Interviewer: The target is a tetratricopeptide repeat protein from Leptospira: MRDMKVDGKKALEVLDKANNAKANGLDETALSLYSEYLSMVDPSFTQRVWLSMAEIFLKSNRLQEALVHTSKALEVMKDYLPALELKKEILKLMGLQNEAKEIETLTKRLDQEEQAKWDDPNHYYHYK

The starting minibinder is: NKGRKMIRLKHQLMEILGFVILVANWASSEGLSEEDIEDIARRSRSLLKQAIKTIEKMVEVAKQ

Here is the predicted structure of the unmutated complex.
């Protein structure tokens, strides 16, 4: 029914208000504004908003909701380090220690793979 | 550590790209006021400065 193009001005205004509400401890206001933002933008590049909502849920000890939103951040960006770290923390709080260890192992592997890429002299040589 | 630093910097650059897309969508809309045009310009300059700084940090980390 509605053919809505992304309204960049409105999206930026809503996001600014959401971030301000979060910074001021207005948690439910922030969650509502983040949800509005997510409904109006392309899902690409939304990982920080999902993480911000997860942080609010974690602060309120709403662990299952925090985990879901952290996982949505990782759906947007699979190697999003802040979300990997938060997921590990949430899993530990839920008593899911094996799952938290799996996240830690994955994070270390991603770190090692990235470092190996930049240490490869052929990488540098081919571009200069 | 170098790998973790690089992943973080790449993601900062991707986040900046997301904001560039929103500003571009705004800039393409109809009925822009002079205030809107000034705000778009200010946000665009800020995003470019952040992108340059992020790239400079990536170069610095890569040299380690």
């Amino acid at each position: 029914m509605r053919d809505m193009k992304v309204d960049g001005k409105k999206a930026l205004e809503v996001l600014d208000k959401a971030n301000n509400a979060k910074a001021n401890g207005l948690d439910e206001t922030a969650l509502s504004l983040y949800s509005e933002y997510l409904s109006m933008v392309d899902p690409s590049f939304t990982q920080r908003v999902w993480l911000s909502m997860a942080e609010i849920f974690l602060k309120s000890n709403r662990l299952q909701e925090a985990l879901v939103h952290t996982s949505k951040a990782l759906e947007v960006m699979k190697d999003y380090l802040p979300a990997l770290e938060l997921k590990k923390e949430i899993l530990k709080l839920m008593g899911l220690q094996n799952e938290a260890k799996e996240i830690e192992t994955l994070t270390k592997r991603l770190d090692q793979e990235e470092q190996a890429k930049w240490d490869d002299p052929n990488h540098y040589y081919h571009y200069k | 550590n170098k790998g973790r630093k690089m992943i973080r910097l790449k993601h900062q650059l991707m986040e900046i790209l997301g904001f560039v897309i929103l500003v571009a969508n705004w800039a393409s809309s109809e009925g822009l006021s002079e205030e809107d045009i000034e705000d778009i310009a200010r946000r665009s300059r800020s995003l470019l400065k952040q992108a340059i700084k992020t790239i400079e940090k990536m170069v610095e980390v890569a040299k380690q």

Every structure and effect on binding here comes from computation, not experiment.

In the first trial, the binder's Asn1 hydrogen-bonds to target Asp111. So if I mutate asparagine 1 to serine, does predicted binding go down?

Designer: No, it goes up, and this becomes the baseline. Serine keeps the bond, and the binder's Gly3 backbone also reaches Asp111, which may anchor the start of the first helix.

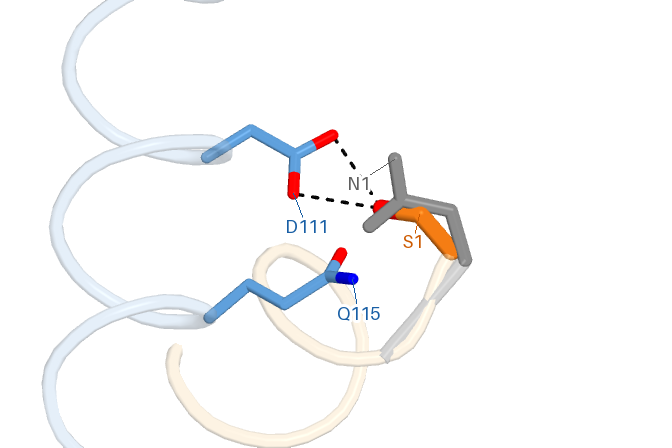
Asparagine 1 (gray) to serine (orange), with target Asp111 and Gln115 in blue. In every panel, a dashed line is a polar contact in that particular model; the discussion ignores those that don't recur across predictions.

Interviewer: Binder Ser1 bonds to target Asp111, Glu15 forms a salt bridge with target Arg48, and Trp26 rests on target Gly8, Lys9 and Leu12. True or false: serine 1 to asparagine, glutamate 15 to aspartate and tryptophan 26 to tyrosine would boost predicted affinity.

Designer: False; predicted affinity stays level, so the baseline stands. Asn1 has no stable contact, but aspartate keeps the salt bridge and tyrosine covers the same patch.

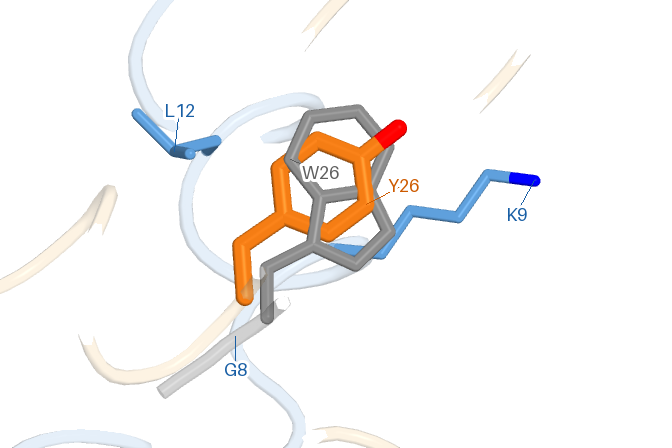
Tryptophan 26 to tyrosine, beside target Gly8, Lys9 and Leu12.

Interviewer: Leu22, in the binder's first helix, nestles against target Ala11, Leu12 and Tyr37. Does leucine 22 to threonine impair binding?

Designer: Yes, predicted binding is severely impaired. Threonine reaches only Leu12 of that group, and is probably too short and polar for this hydrophobic patch.

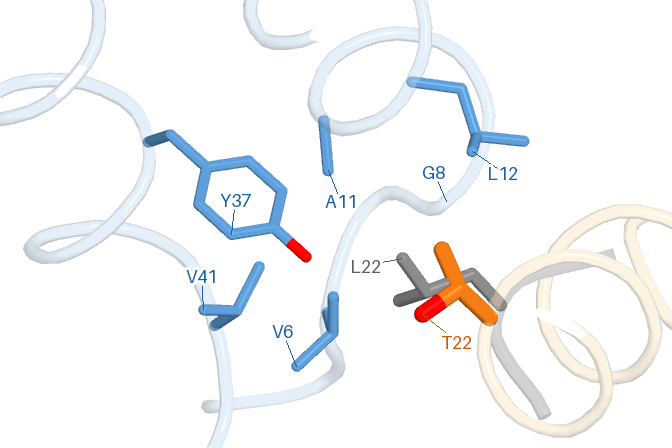
Leucine 22 to threonine, near target Ala11, Leu12 and Tyr37.

Interviewer: Binder His11 touches target Met77, Asp79 and Tyr80, while Leu22 and Trp26 share target Leu12. Following histidine 11 to leucine, leucine 22 to phenylalanine and tryptophan 26 to aspartate, how does the binder compare with the baseline?

Designer: It is predicted to bind far worse. No reliable bound arrangement emerges, so contacts cannot tell us which mutation is responsible.

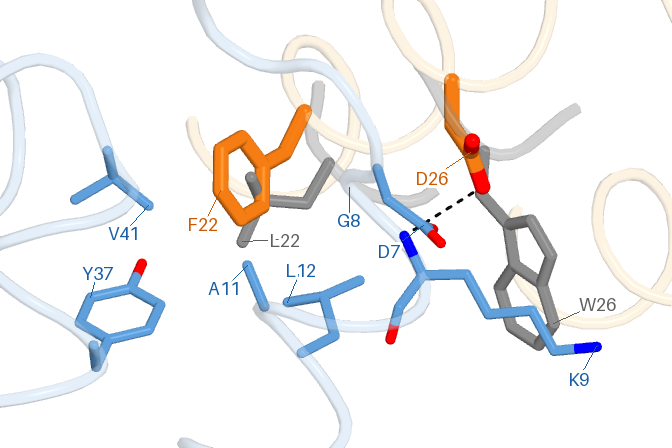
Leucine 22 to phenylalanine and tryptophan 26 to aspartate, near target Gly8, Lys9, Leu12 and Tyr37.

Interviewer: Binder Glu15 pairs with target Arg48. Does the glutamate 15 to phenylalanine variant enhance binding?

Designer: No, it sharply reduces predicted binding. The ring still lies against Arg48 but cannot form a salt bridge, suggesting that the negative charge matters here.

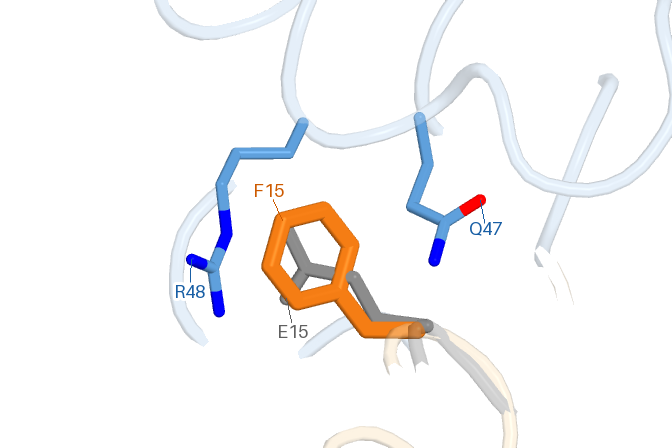
Glutamate 15 to phenylalanine, beside target Gln47 and Arg48.

Interviewer: One helical turn beyond that salt bridge, binder Gly18 grazes target Phe45. So if I mutate glutamate 15 to aspartate and glycine 18 to glutamate, does binding go down?

Designer: Yes, predicted binding drops steeply, and the binder cannot be placed with confidence. Aspartate is tolerated in an earlier combination, so I suspect the new charge beside the aromatic ring.

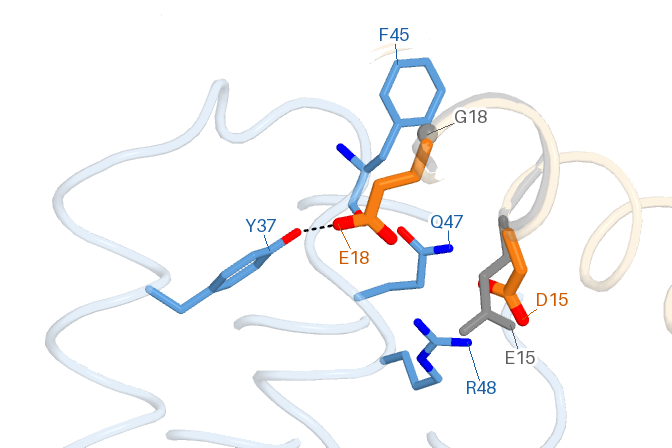
Glutamate 15 to aspartate and glycine 18 to glutamate, near target Tyr37, Phe45, Gln47 and Arg48.

Interviewer: Binder Lys10 forms salt bridges with target Asp79 and Glu114. Arg43, on the binder's second helix, pairs with target Asp16 and touches Leu12. True or false: lysine 10 to glutamate and arginine 43 to lysine would boost affinity.

Designer: False; computed affinity stays level. Lys43 loses both contacts, and Glu10 sits near the like charge of Glu114. A new hydrogen bond from Glu10 to target Trp118 may compensate, but the contacts don't fully explain the tolerance.

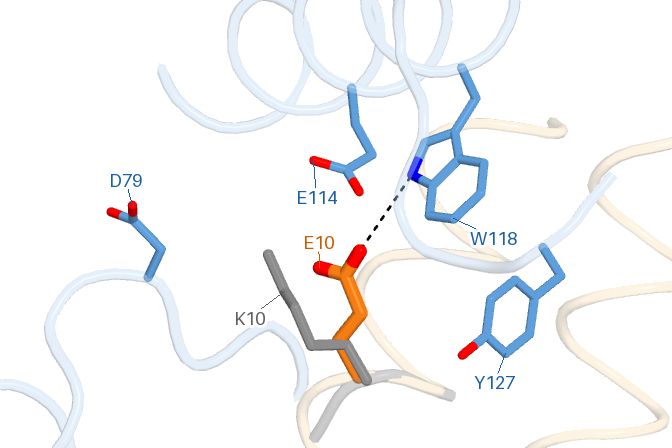
Lysine 10 to glutamate, near target Asp79, Glu114 and Trp118.

Interviewer: The baseline still has Ser1 bonded to target Asp111, His11 bonded to target Asp79, and Trp26 over target Gly8, Lys9 and Leu12. Do serine 1 to asparagine, histidine 11 to asparagine and tryptophan 26 to tyrosine impair binding?

Designer: No, they improve predicted binding, and all three enter the baseline. Asn1 and Tyr26 keep their predecessors' contacts, while Asn11 hydrogen-bonds to the target backbone at Asp79 and Leu81. Its small amide may suit that loop, though no variant isolates its contribution.

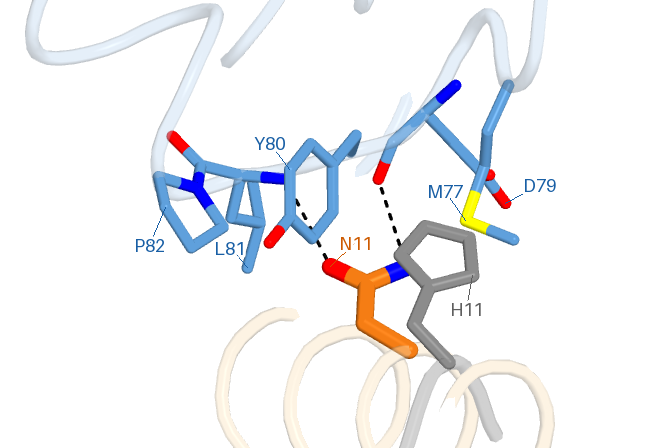
Histidine 11 to asparagine, beside target Met77, Asp79, Tyr80 and Leu81.

Interviewer: Binder Phe19 leans on target Leu15, and Val20 makes no lasting contact. Following phenylalanine 19 to leucine and valine 20 to alanine, how does the binder compare with the baseline?

Designer: It is predicted to bind better, so both mutations carry forward. Leu19 only brushes target Leu12 and Leu15, while binder Leu22 regains a contact with target Ala11. Smaller side chains might let the helix settle, but the contacts offer little explanation.

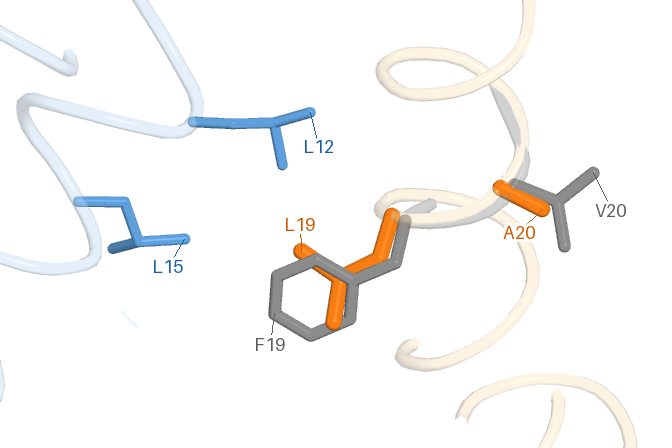
Phenylalanine 19 to leucine and valine 20 to alanine, near target Leu12 and Leu15.

Interviewer: Binder Asn11 holds the target backbone at Asp79 and Leu81, and Gly18 skims target Phe45. Does the variant with asparagine 11 to histidine and glycine 18 to proline enhance binding?

Designer: No, modelled binding is essentially unaltered, and the baseline stays. Histidine keeps the Leu81 bond but not the one to Asp79. Proline meets Phe45 as binder Ile21 leaves it, so gains and losses may cancel.

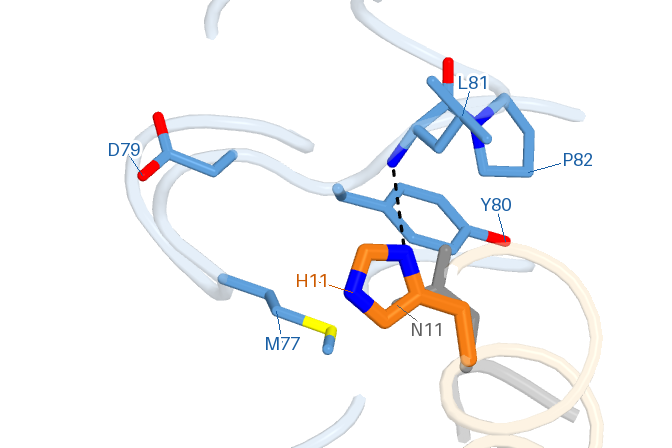
Asparagine 11 to histidine, beside target Met77, Asp79, Tyr80 and Leu81.

Interviewer: Binder Met6 touches target Glu114 and Trp118, Met14 spans target Phe45 and Met77, and Arg43 pairs with target Asp16. So if I introduce methionine 6 to leucine, methionine 14 to glycine and arginine 43 to alanine, does binding go down?

Designer: Yes, predicted binding drops. Leu6 retains only Trp118, Gly14 hardly reaches the target, and Ala43 loses the salt bridge. Thinner hydrophobic packing could contribute, but the three effects cannot be separated.

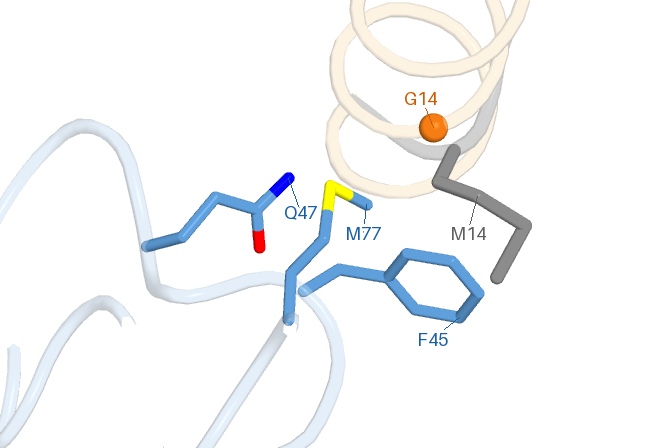
Methionine 14 to glycine, near target Phe45, Gln47 and Met77.

Interviewer: The binder's Gly3 backbone bonds to target Asp111, Glu15 engages target Arg48 and Tyr80, and the binder's Gln64 has no regular partner. True or false: glycine 3 to proline, glutamate 15 to aspartate and glutamine 64 to glutamate would boost affinity.

Designer: False; expected affinity stays level. Proline trades the bond for packing against target Asp111, Glu114 and Gln115, and Glu64 remains free. Aspartate preserves the Arg48 salt bridge, again suggesting that either acid serves.

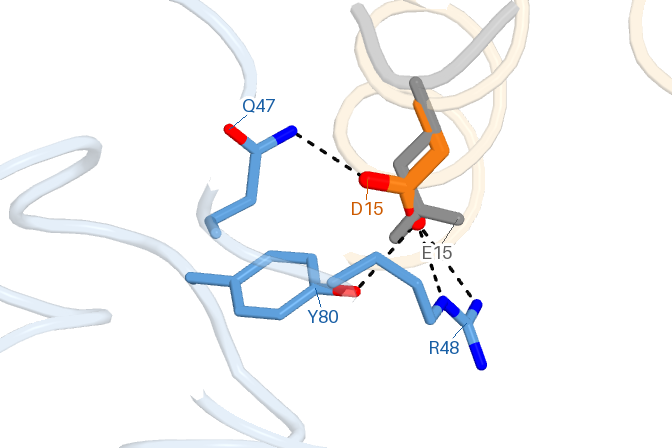
Glutamate 15 to aspartate, beside target Gln47, Arg48 and Tyr80.

Interviewer: Binder Arg4 pairs with target Asp111, Met14 lies on target Phe45 and Met77, and Ala62 touches target Trp118. Do arginine 4 to glycine, methionine 14 to tyrosine and alanine 62 to serine impair binding?

Designer: No, predicted binding is left intact, and the baseline is unchanged. Gly4 keeps a backbone bond to Asp111, Tyr14 keeps Met77, and Ser62 keeps Trp118. The arginine side chain appears dispensable in this combination.

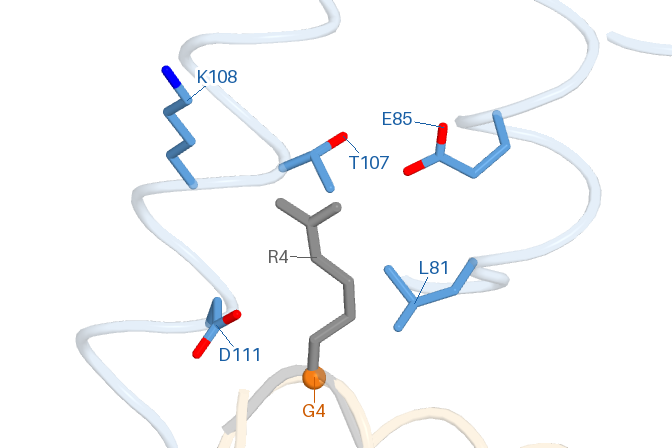
Arginine 4 to glycine, near target Leu81, Glu85 and Asp111.

Interviewer: Binder Asn11 bonds to the target backbone, and Leu17 rests on target Phe45. Following asparagine 11 to glutamate and leucine 17 to lysine, how does the binder compare with the baseline?

Designer: It is predicted to bind comparably, and neither mutation is kept. Glutamate still bonds to the backbone of target Leu81. Lysine still lies on Phe45, probably using its hydrocarbon stem in place of leucine.

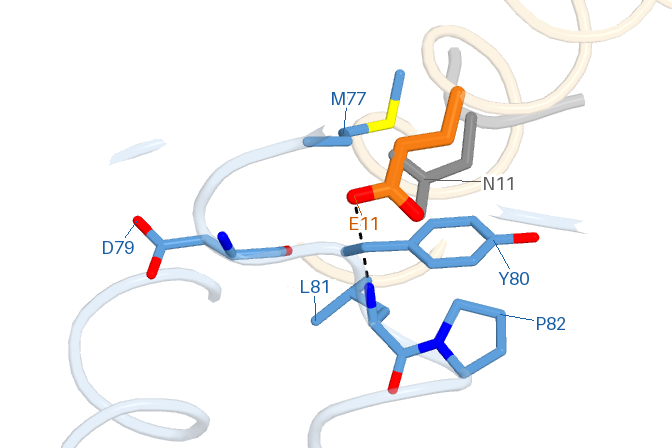
Asparagine 11 to glutamate, beside target Met77, Asp79, Tyr80 and Leu81.

Interviewer: Binder Asn11 also touches target Met77 and Tyr80, while Arg43 reaches target Leu12 and Asp16. Does the variant with asparagine 11 to tyrosine and arginine 43 to glutamate enhance binding?

Designer: No, it greatly reduces computed binding. Tyrosine bonds to target Asp79 but not Leu81, and Glu43 makes no stable contact. The ring may be too bulky, or Asp16 may repel the new acid. The lost salt bridge seems insufficient, since the Lys43 variant also lacks it and holds level.

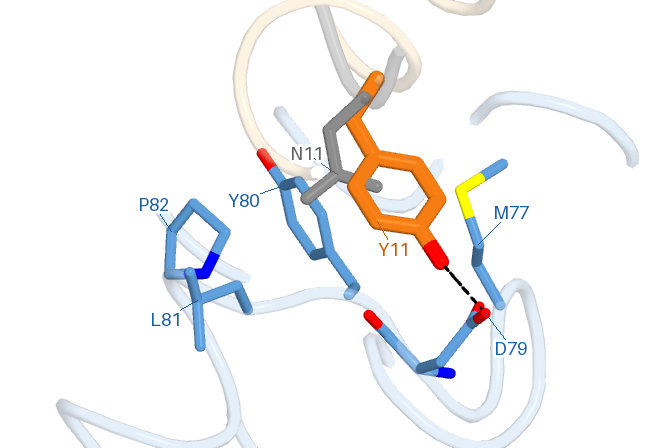
Asparagine 11 to tyrosine, beside target Met77, Asp79, Tyr80 and Leu81.

Interviewer: Binder Glu15 engages target Arg48 and Tyr80, and Tyr26 covers target Gly8, Lys9 and Leu12. So if I mutate glutamate 15 to glutamine and tyrosine 26 to isoleucine, does binding go down?

Designer: Yes, predicted binding falls a long way. Glutamine bonds to target Gln47 but forms no salt bridge, isoleucine misses Leu12, and binder Asn25 loses its bonds to the target backbone at Val6 and Gly8. This fits a need for charge at position 15, though both mutations may contribute.

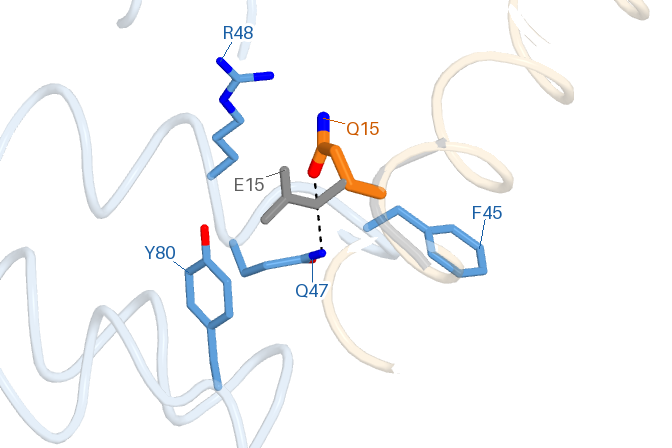
Glutamate 15 to glutamine, near target Gln47, Arg48 and Tyr80.

Interviewer: Binder Ile7 sits among target Asp79, Leu81, Leu110 and Glu114. Binder Gly18 grazes target Phe45, and Val23 grazes target Leu12. True or false: isoleucine 7 to asparagine, glycine 18 to leucine and valine 23 to isoleucine would boost affinity.

Designer: False; modelled affinity goes down. Asn7 bonds to the Leu110 backbone but packs against only Leu81 and Glu114. Leu18 meets Phe45, Ile23 stays marginal, and the binder's backbone bonds to target Asp111 disappear. A polar residue in a partly hydrophobic site is one plausible cause.

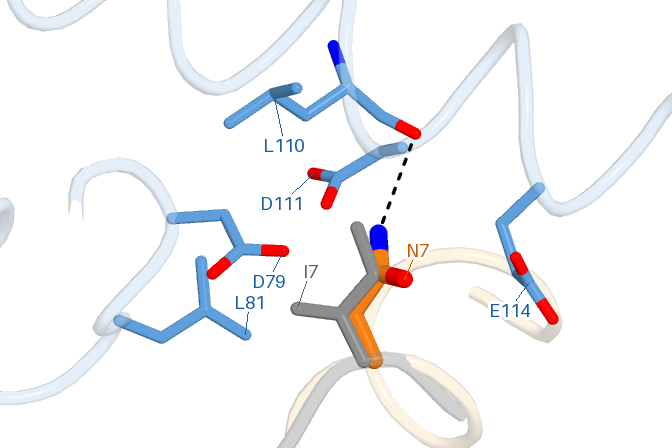
Isoleucine 7 to asparagine, among target Asp79, Leu81, Leu110 and Glu114.

Interviewer: Binder Leu17 touches target Phe45, Tyr26 covers target Gly8, Lys9 and Leu12, and binder Ala62 meets target Trp118. Do leucine 17 to lysine, tyrosine 26 to tryptophan and alanine 62 to serine impair binding?

Designer: No, predicted binding is left intact, and the baseline stands. Each replacement keeps the same partners, which probably explains the even result.

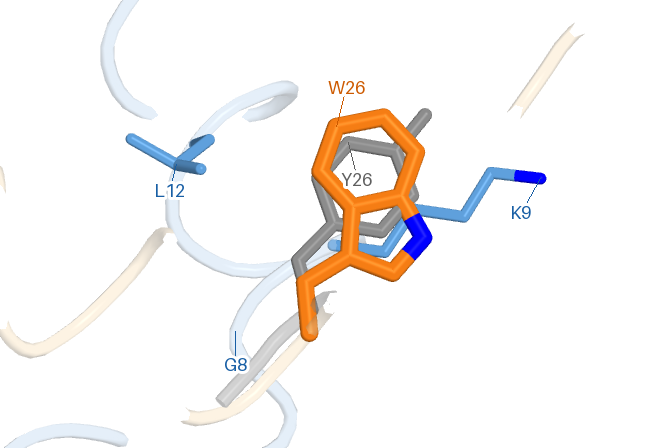
Tyrosine 26 to tryptophan, beside target Gly8, Lys9 and Leu12.

Interviewer: Which design ranks best overall?

Designer: The one from the ninth trial, which is predicted to bind far better than the start, with a confidently modelled interface. It carries histidine 11 to asparagine, phenylalanine 19 to leucine, valine 20 to alanine and tryptophan 26 to tyrosine, with position 1 back at asparagine.

Its sequence is: NKGRKMIRLKNQLMEILGLAILVANYASSEGLSEEDIEDIARRSRSLLKQAIKTIEKMVEVAKQ

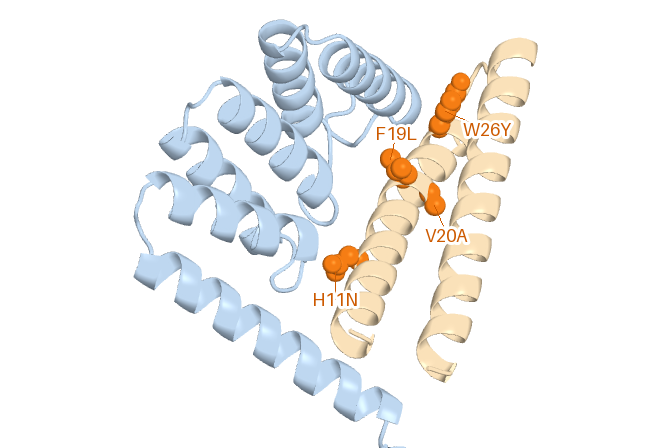
The final complex, with the target pale blue, the binder pale orange and side chains that differ from the start as orange spheres.

Interviewer: What does this target want from a binder?

Designer: The predictions most clearly favor an acid at binder position 15, facing target Arg48, and leucine at 22, against target Ala11, Leu12 and Tyr37. Combined mutations give softer support for isoleucine at 7, a polar residue such as asparagine at 11 to bond with the target backbone, a sizeable side chain at 14, leucine and alanine at 19 and 20, and an aromatic ring at 26.

They argue against removing the charge at 15 or putting a small polar residue at 22. Acids at 18, 26 and 43 also deserve caution, although each appears only alongside other mutations.